Student: The target is the acyl-CoA thioesterase FadM from Alphaproteobacteria: MTAPMDDDRPMEPEGATIGPQTTPFLHRIRVRWGDCDPAAIAYTPNIPAWALEAIESWWSHHTDHDWYRFNIDRRLGTPFVHMRLDFRAPITPRHALDCEVRMTRLGRTSVTHEVCGYQDGVLCFAGEFVAVFVEAGAMTPMSPPEDVVERIRATAAVPQGAG

The starting minibinder is: MLEDLTDEEIDALSDEELDAVITEALDEQAAKGEPIPPELERKIRKAAYRRGLAVELDDKEGVYALYDKDGGPPIYVARRR

Structure prediction before any mutation:
Amino acid sequence: MTAPMDDDRPMEPEGATIGPQTTPFLHRIRVRWGDCDPAAIAYTPNIPAWALEAIESWWSHHTDHDWYRFNIDRRLGTPFVHMRLDFRAPITPRHALDCEVRMTRLGRTSVTHEVCGYQDGVLCFAGEFVAVFVEAGAMTPMSPPEDVVERIRATAAVPQGAG
Amino acid sequence: MLEDLTDEEIDALSDEELDAVITEALDEQAAKGEPIPPELERKIRKAAYRRGLAVELDDKEGVYALYDKDGGPPIYVARRR
Repeated sequence: MTAPMDDDRPMEPEGATIGPQTTPFLHRIRVRWGDCDPAAIAYTPNIPAWALEAIESWWSHHTDHDWYRFNIDRRLGTPFVHMRLDFRAPITPRHALDCEVRMTRLGRTSVTHEVCGYQDGVLCFAGEFVAVFVEAGAMTPMSPPEDVVERIRATAAVPQGAG
Repeated sequence: MLEDLTDEEIDALSDEELDAVITEALDEQAAKGEPIPPELERKIRKAAYRRGLAVELDDKEGVYALYDKDGGPPIYVARRR
């Protein structure tokens, strides 16, 4: 069960959990022949799968936990409640797919990542992904653990206008 | 310089040459004070990603930065004055 459907917030709450945007994170994916359909470009469902792979890599790097370890060792789940993808160019095996990931918002019980995938510098897709924190198993909403928040805060981008 | 290179020329650059043309391009972009041309942005990303660098290209704030692929503090920053 995903997050409640009738709450159209996540709006950024005023205060302590307003996430600074994190610095961009780069995840490189090899696109293979088998990832493509008969039109000789990537099969569309692979694109959100690659975006999610990039987000998991972001978590693994910044928190030392991939989703399996979060769910099994920490009983922390992050089911997605919103995904938006804009497709801008076809993806082919000719180049690596470079996914830039950043967390753009950390709410009271939610987190938002932006993922943009490039091949040879060309934007191929841009996406926004909202997940909620839940206790794994019960799927009850929760706030992110303090140690997770501290790790995320340590990766904060330089505030805009600070320079 | 990066803006003037073809893709074939960019592909032929060494790692050290790529680093030089990327940072030069960021400095020049910051100095212009104009929105980044789409083709220049493409070339910056092409070159940076090959080097394992993520980028920040913020025309609104005039901040152009490189990050290691794993994030952390920026390894290079050019700012509009």

Tutor: Every structure and binding outcome we discuss is computed, not measured.

Student: Binder Arg45 forms a salt bridge with target Glu100 and a hydrogen bond with target Tyr118, while binder Lys69 and Asp70 contact target Leu26 and His61, respectively. Does Arg45Thr/Lys69Leu/Asp70Trp leave binding intact?

Tutor: No, it severely impairs predicted binding, so the starting design remains our reference. The mutant has no reliable placement on the target. Threonine is short and uncharged, so losing the salt bridge is a plausible cause, though either loop mutation could contribute.

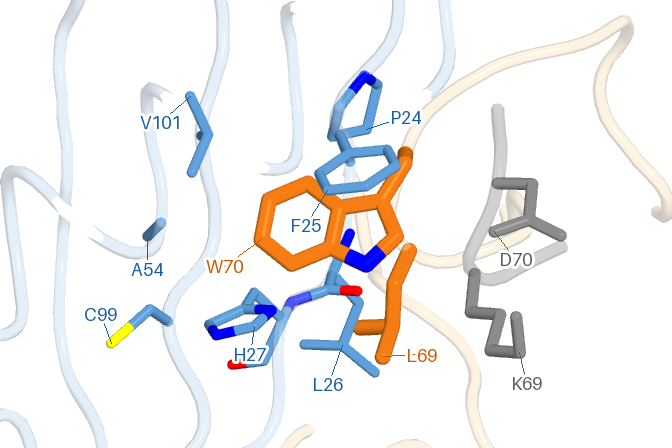
Asp70Trp and Lys69Leu are overlaid on the reference pose near target Phe25 and Leu26, with old side chains gray, new ones orange and target residues blue. Each close-up shows one of several predicted models, with close polar atoms joined by dashes; only those that persist from model to model count as bonds in the text.

Student: Binder Arg42 pairs with the charge of target Asp120, hydrogen-bonds to its backbone and rests against target Gly121 and Val122. Binder Asp58 grazes target Gln160. Is Arg42Glu/Asp58Glu affinity-enhancing, affinity-reducing or neutral?

Tutor: Strongly affinity-reducing, by prediction, and no convincing complex emerges. The likelier culprit is the charge reversal at 42, which would set one carboxylate against another.

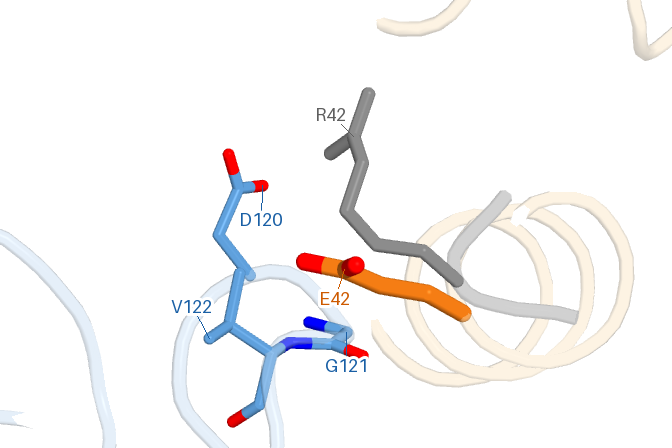
Arg42Glu is overlaid on the reference pose beside target Asp120, Gly121 and Val122.

Student: The backbone of binder Val55 hydrogen-bonds to target Glu100, binder Glu61 brushes target Gln160, and binder Arg79 has no lasting contact. Does Val55Pro/Glu61Thr/Arg79Lys favour binding or disfavour it?

Tutor: It favours predicted binding, and this mutant becomes the reference. Pro55, lacking an amide hydrogen, only skims target Glu100, while Thr61 and Lys79 have no steady partner. Binder Ala54 gains contact with target Leu26, and binder Arg45 loses its hydrogen bond to target Tyr118. These contacts don't explain the improvement.

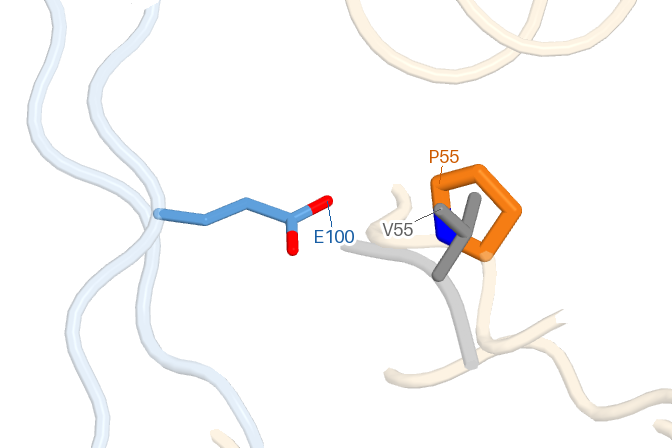
Val55Pro is shown with target Glu100.

Student: Binder Tyr49 lies against target Leu26, Asp98, Glu100 and Tyr118, hydrogen-bonding to the glutamate. Binder Ala54 touches target Pro24 and Leu26, and binder Glu56 just reaches target Arg102. Does binding survive Tyr49Lys/Ala54Trp/Glu56Lys?

Tutor: No, modelled binding is far worse, with no dependable pose. Lysine at 49 lacks the ring's broad surface, tryptophan may crowd a snug site, and lysine at 56 could repel the target arginine. Any of these might be responsible.

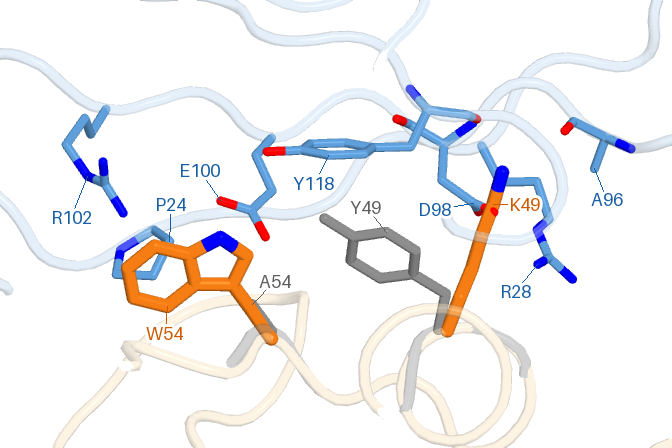
Ala54Trp and Tyr49Lys are superimposed on the reference near target Pro24, Asp98, Glu100 and Tyr118.

Student: How would you classify Asp19Glu/Tyr49Arg/Lys69Arg? Besides that same tyrosine, it replaces binder Asp19, which has no steady target contact, and binder Lys69, which pairs backbone to backbone with target Leu26.

Tutor: As sharply affinity-reducing in the prediction. The binder finds no clear position. Arginine at 49 might seem suited to target Asp98 and Glu100, but positive charge probably cannot replace the aromatic packing. The other mutations leave that uncertain.

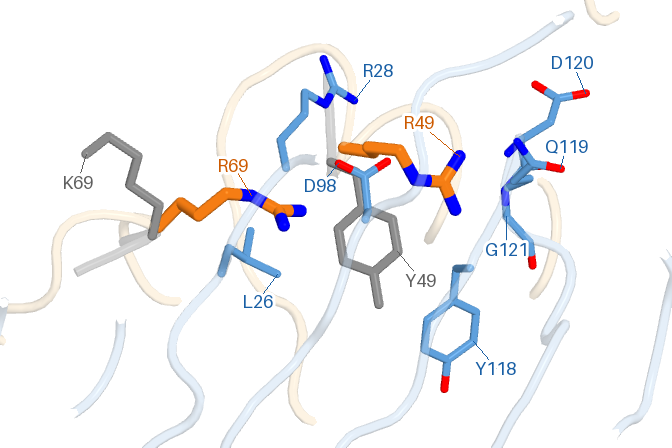
Tyr49Arg and Lys69Arg are overlaid on the reference near target Leu26, Asp98 and Tyr118.

Student: Tyr49Ile/Ala54Asn/Lys69Phe replaces three binder residues that all touch target Leu26. Is that favourable or unfavourable?

Tutor: Highly unfavourable for computed binding, leaving no trustworthy pose. Isoleucine is hydrophobic but has neither tyrosine's flat ring nor its hydroxyl, which may matter. The bulkier residues at 54 and 69 could also fit poorly.

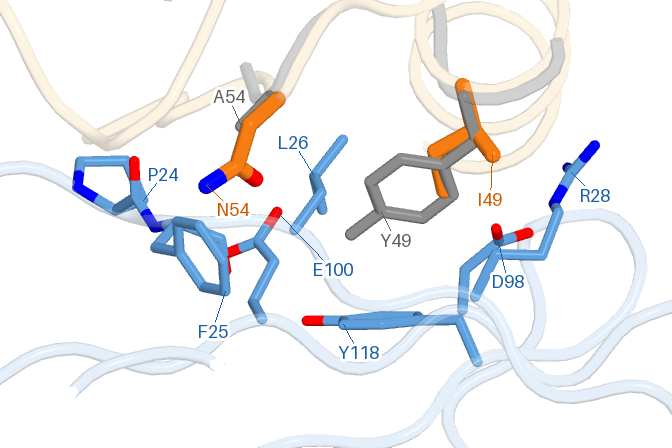
Tyr49Ile and Ala54Asn are drawn on the reference pose with target Pro24, Leu26, Glu100 and Tyr118.

Student: Binder Arg42 has its salt bridge to target Asp120, and binder Asp70 makes a backbone hydrogen bond to target His61. Does Arg42Gln/Asp70Tyr leave binding intact?

Tutor: No, it impairs predicted binding, though less drastically. Gln42 keeps the hydrogen bond to the target Asp120 backbone and the contacts with target Gly121 and Val122, but loses the salt bridge. Tyr70 leans on target Phe25 and His61 without the hydrogen bond. This suggests that the charge at 42 matters, although the two mutations aren't separated.

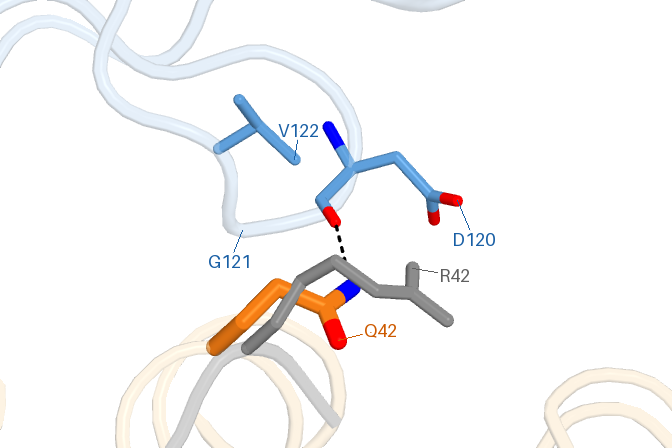
Arg42Gln is shown with target Asp120, Gly121 and Val122.

Student: Binder Arg45 still pairs with target Glu100 and lies against target Tyr118, while binder Leu53 grazes target Leu26. Which class does Arg45Asn/Leu53Gly fall into?

Tutor: Affinity-reducing, by a wide predicted margin, with no settled complex. Asparagine lacks the reach and charge that position 45 appears to need, and glycine may loosen the binder's loop.

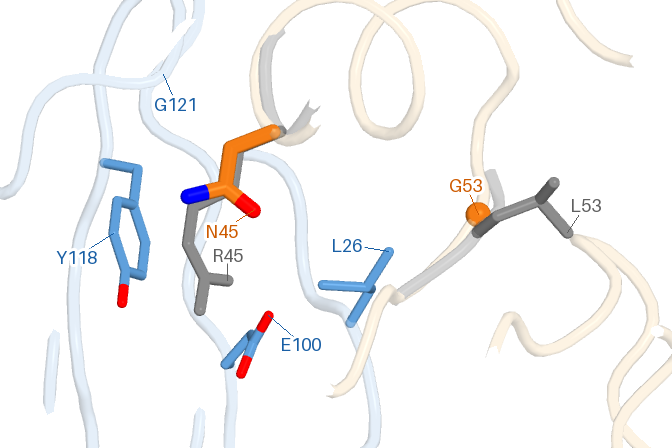
Arg45Asn and Leu53Gly are overlaid on the reference near target Leu26, Glu100 and Tyr118.

Student: Binder Tyr67 covers target Thr23 and Pro24, while binder Arg42 and Asp70 meet target Asp120 and His61. Does Arg42Ala/Tyr67Phe/Asp70Leu favour binding or disfavour it?

Tutor: It heavily disfavours modelled binding, and no pose is credible. Phenylalanine preserves the ring at 67, so I suspect alanine more, since it removes the arginine's charge, hydrogen bond and packing together. Leucine at 70 may add to the loss.

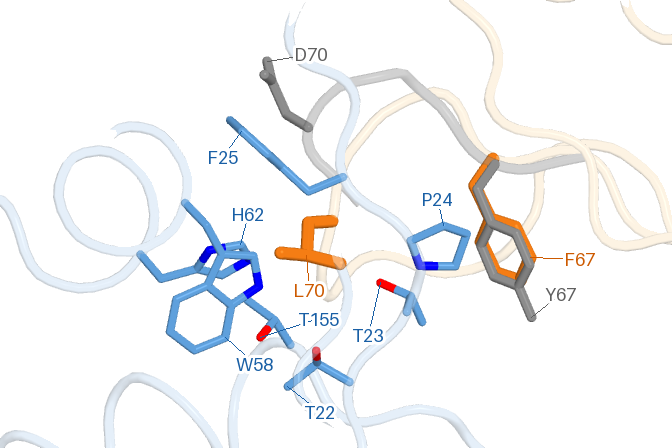
Asp70Leu and Tyr67Phe are superimposed on the reference near target Thr23, Pro24 and Phe25.

Student: Binder Val63 touches target Gln160, and the backbone of binder Gly72 hydrogen-bonds to target Thr23. Does Val63Glu/Gly72Thr leave binding intact?

Tutor: Yes, and it improves predicted binding, so both mutations join the reference. Glu63 has no steady target contact, while Thr72 hydrogen-bonds to the backbone of target Ala156 and nestles against target Val158. Binder Lys69 shifts from target Leu26 to target Phe25 and His61. Threonine's hydroxyl and methyl plausibly suit a backbone beside a hydrophobic side chain, but neither mutation can take sole credit.

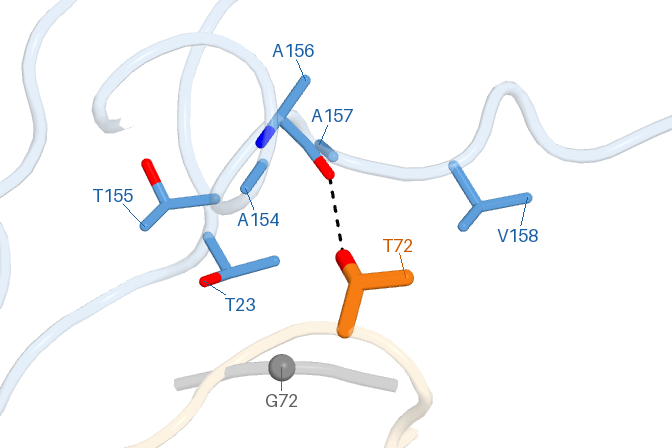
Gly72Thr is shown with target Thr23, Ala156 and Val158.

Student: Binder Lys46 forms a salt bridge with target Asp120, and binder Lys69 now makes a backbone hydrogen bond to target His61. Is Lys46Arg/Lys69Ser enhancing, reducing or neutral?

Tutor: It greatly reduces expected affinity, and the binder's placement becomes uncertain. Arginine keeps the charge, so perhaps its shape fits poorly at 46, or serine is too short to preserve the packing at 69.

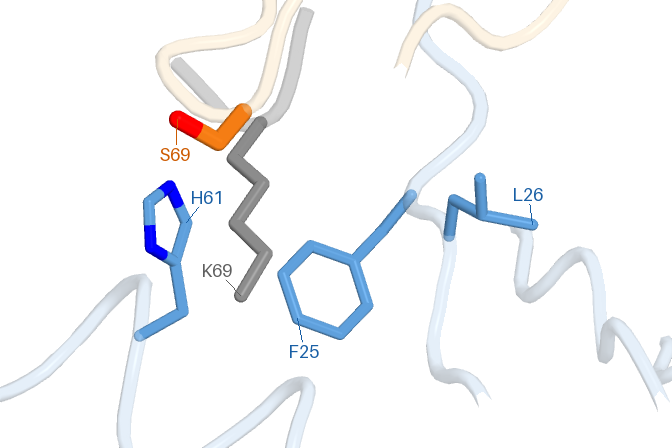
Lys69Ser is shown with target Phe25, Leu26 and His61.

Student: Lys46Pro/Gly52Met replaces that same partner of target Asp120, plus a binder glycine that brushes target Leu26. Which way does binding go?

Tutor: It is strongly disfavoured in the prediction, with no reliable complex. Proline removes the charge and probably disturbs the helix bearing binder Arg42, Arg45 and Tyr49. Methionine might also strain a turn that glycine allows.

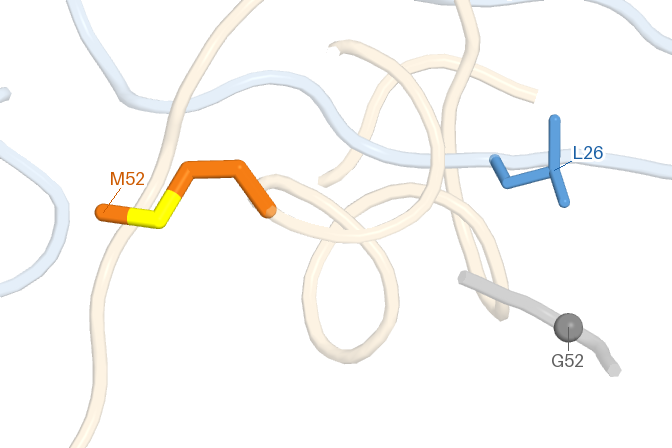
Gly52Met is overlaid on the reference pose beside target Leu26.

Student: Is binding preserved with Arg45Gln/Lys69Arg? Binder Arg45 contacts target Glu100 and Tyr118, and binder Lys69 rests on target Phe25 and His61.

Tutor: No, computed binding is badly impaired, and no pose stands out. Like threonine and asparagine, glutamine cannot form the salt bridge at 45. Still, Lys69Arg also appears in an earlier poor mutant and may share the blame.

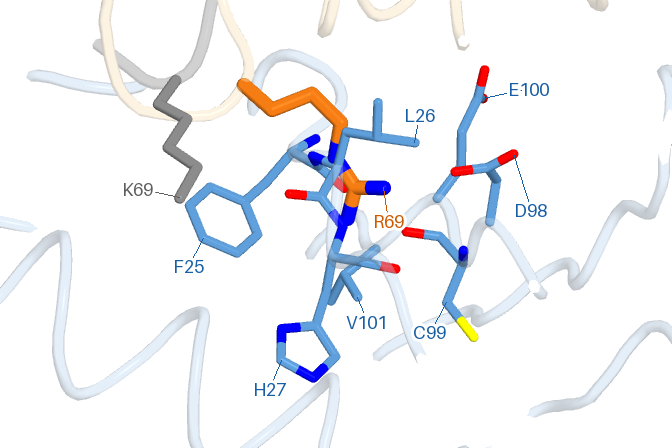
Lys69Arg is drawn on the reference pose near target Phe25, Leu26 and His27.

Student: Binder Thr61 now touches target Gln160, while binder Lys46 and Lys69 still meet target Asp120 and His61. How does Lys46Asp/Thr61Ile/Lys69Gly classify?

Tutor: As markedly affinity-reducing, by prediction, without a well-defined complex. Aspartate at 46 would likely repel target Asp120, and glycine leaves no side chain to pack at 69. The isoleucine's part is unclear.

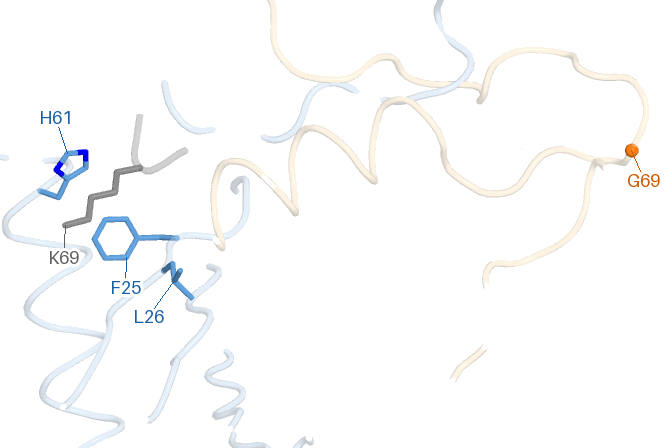
Lys69Gly is superimposed on the reference near target Phe25, Leu26 and His61.

Student: Binder Tyr49 spans target Leu26, Asp98, Glu100 and Tyr118, and binder Tyr67 sits on target Thr23 and Pro24. Does Tyr49Asn/Tyr67Trp favour binding or disfavour it?

Tutor: It greatly disfavours predicted binding, leaving no convincing pose. Asparagine can hydrogen-bond but is probably too small to cover that patch, and tryptophan may be too bulky at 67.

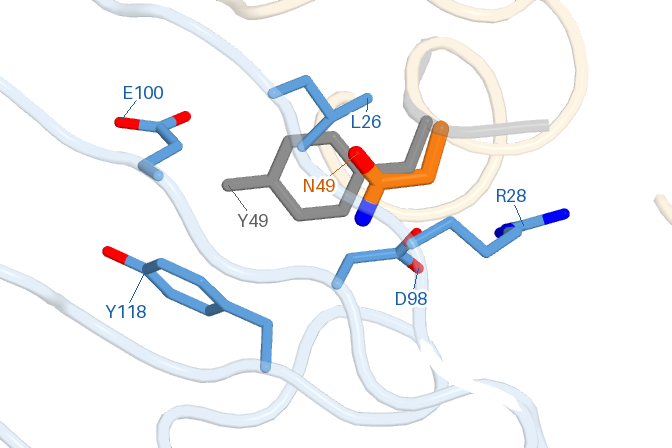
Tyr49Asn is overlaid on the reference near target Leu26, Asp98, Glu100 and Tyr118.

Student: Which design comes out best overall?

Tutor: The one carrying Val55Pro/Glu61Thr/Val63Glu/Gly72Thr/Arg79Lys, which has a confidently modelled interface and is predicted to bind better than the start: MLEDLTDEEIDALSDEELDAVITEALDEQAAKGEPIPPELERKIRKAAYRRGLAPELDDKTGEYALYDKDGTPPIYVAKRR

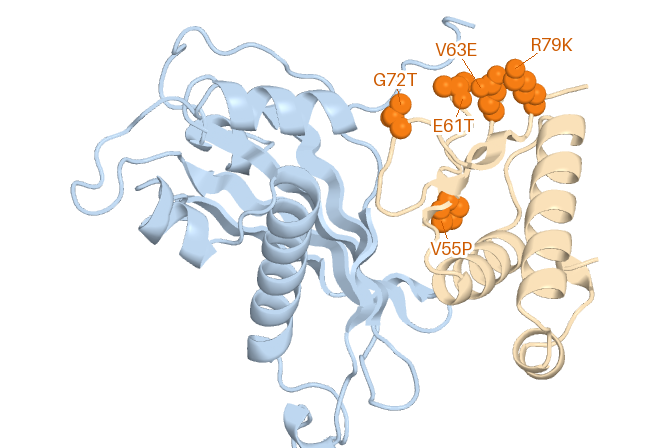
The final complex shows the target in pale blue, the binder in pale orange and the mutated side chains as orange spheres.

Student: So what does this target want from a binder?

Tutor: The predictions favour a helix presenting long, positive side chains to the target's acids: Arg42 and Lys46 to target Asp120, and Arg45 to target Glu100. Beside them, they favour tyrosine at 49, with a ring for target Leu26 and Tyr118 and a hydrogen bond to target Glu100.

Around that core, the best design keeps a small Ala54 and an aromatic Tyr67 against target Pro24, an acidic Glu56 opposite target Arg102, and a long Lys69 on target Phe25 and His61. It accepts proline at 55 and adds a small, polar Thr72 beside target Ala156 and Val158.

The predictions argue against neutralizing or reversing the helix's positive charges, putting proline in it, or replacing binder Tyr49 or Lys69. Because every mutant combines mutations, each preference for a single position remains an inference.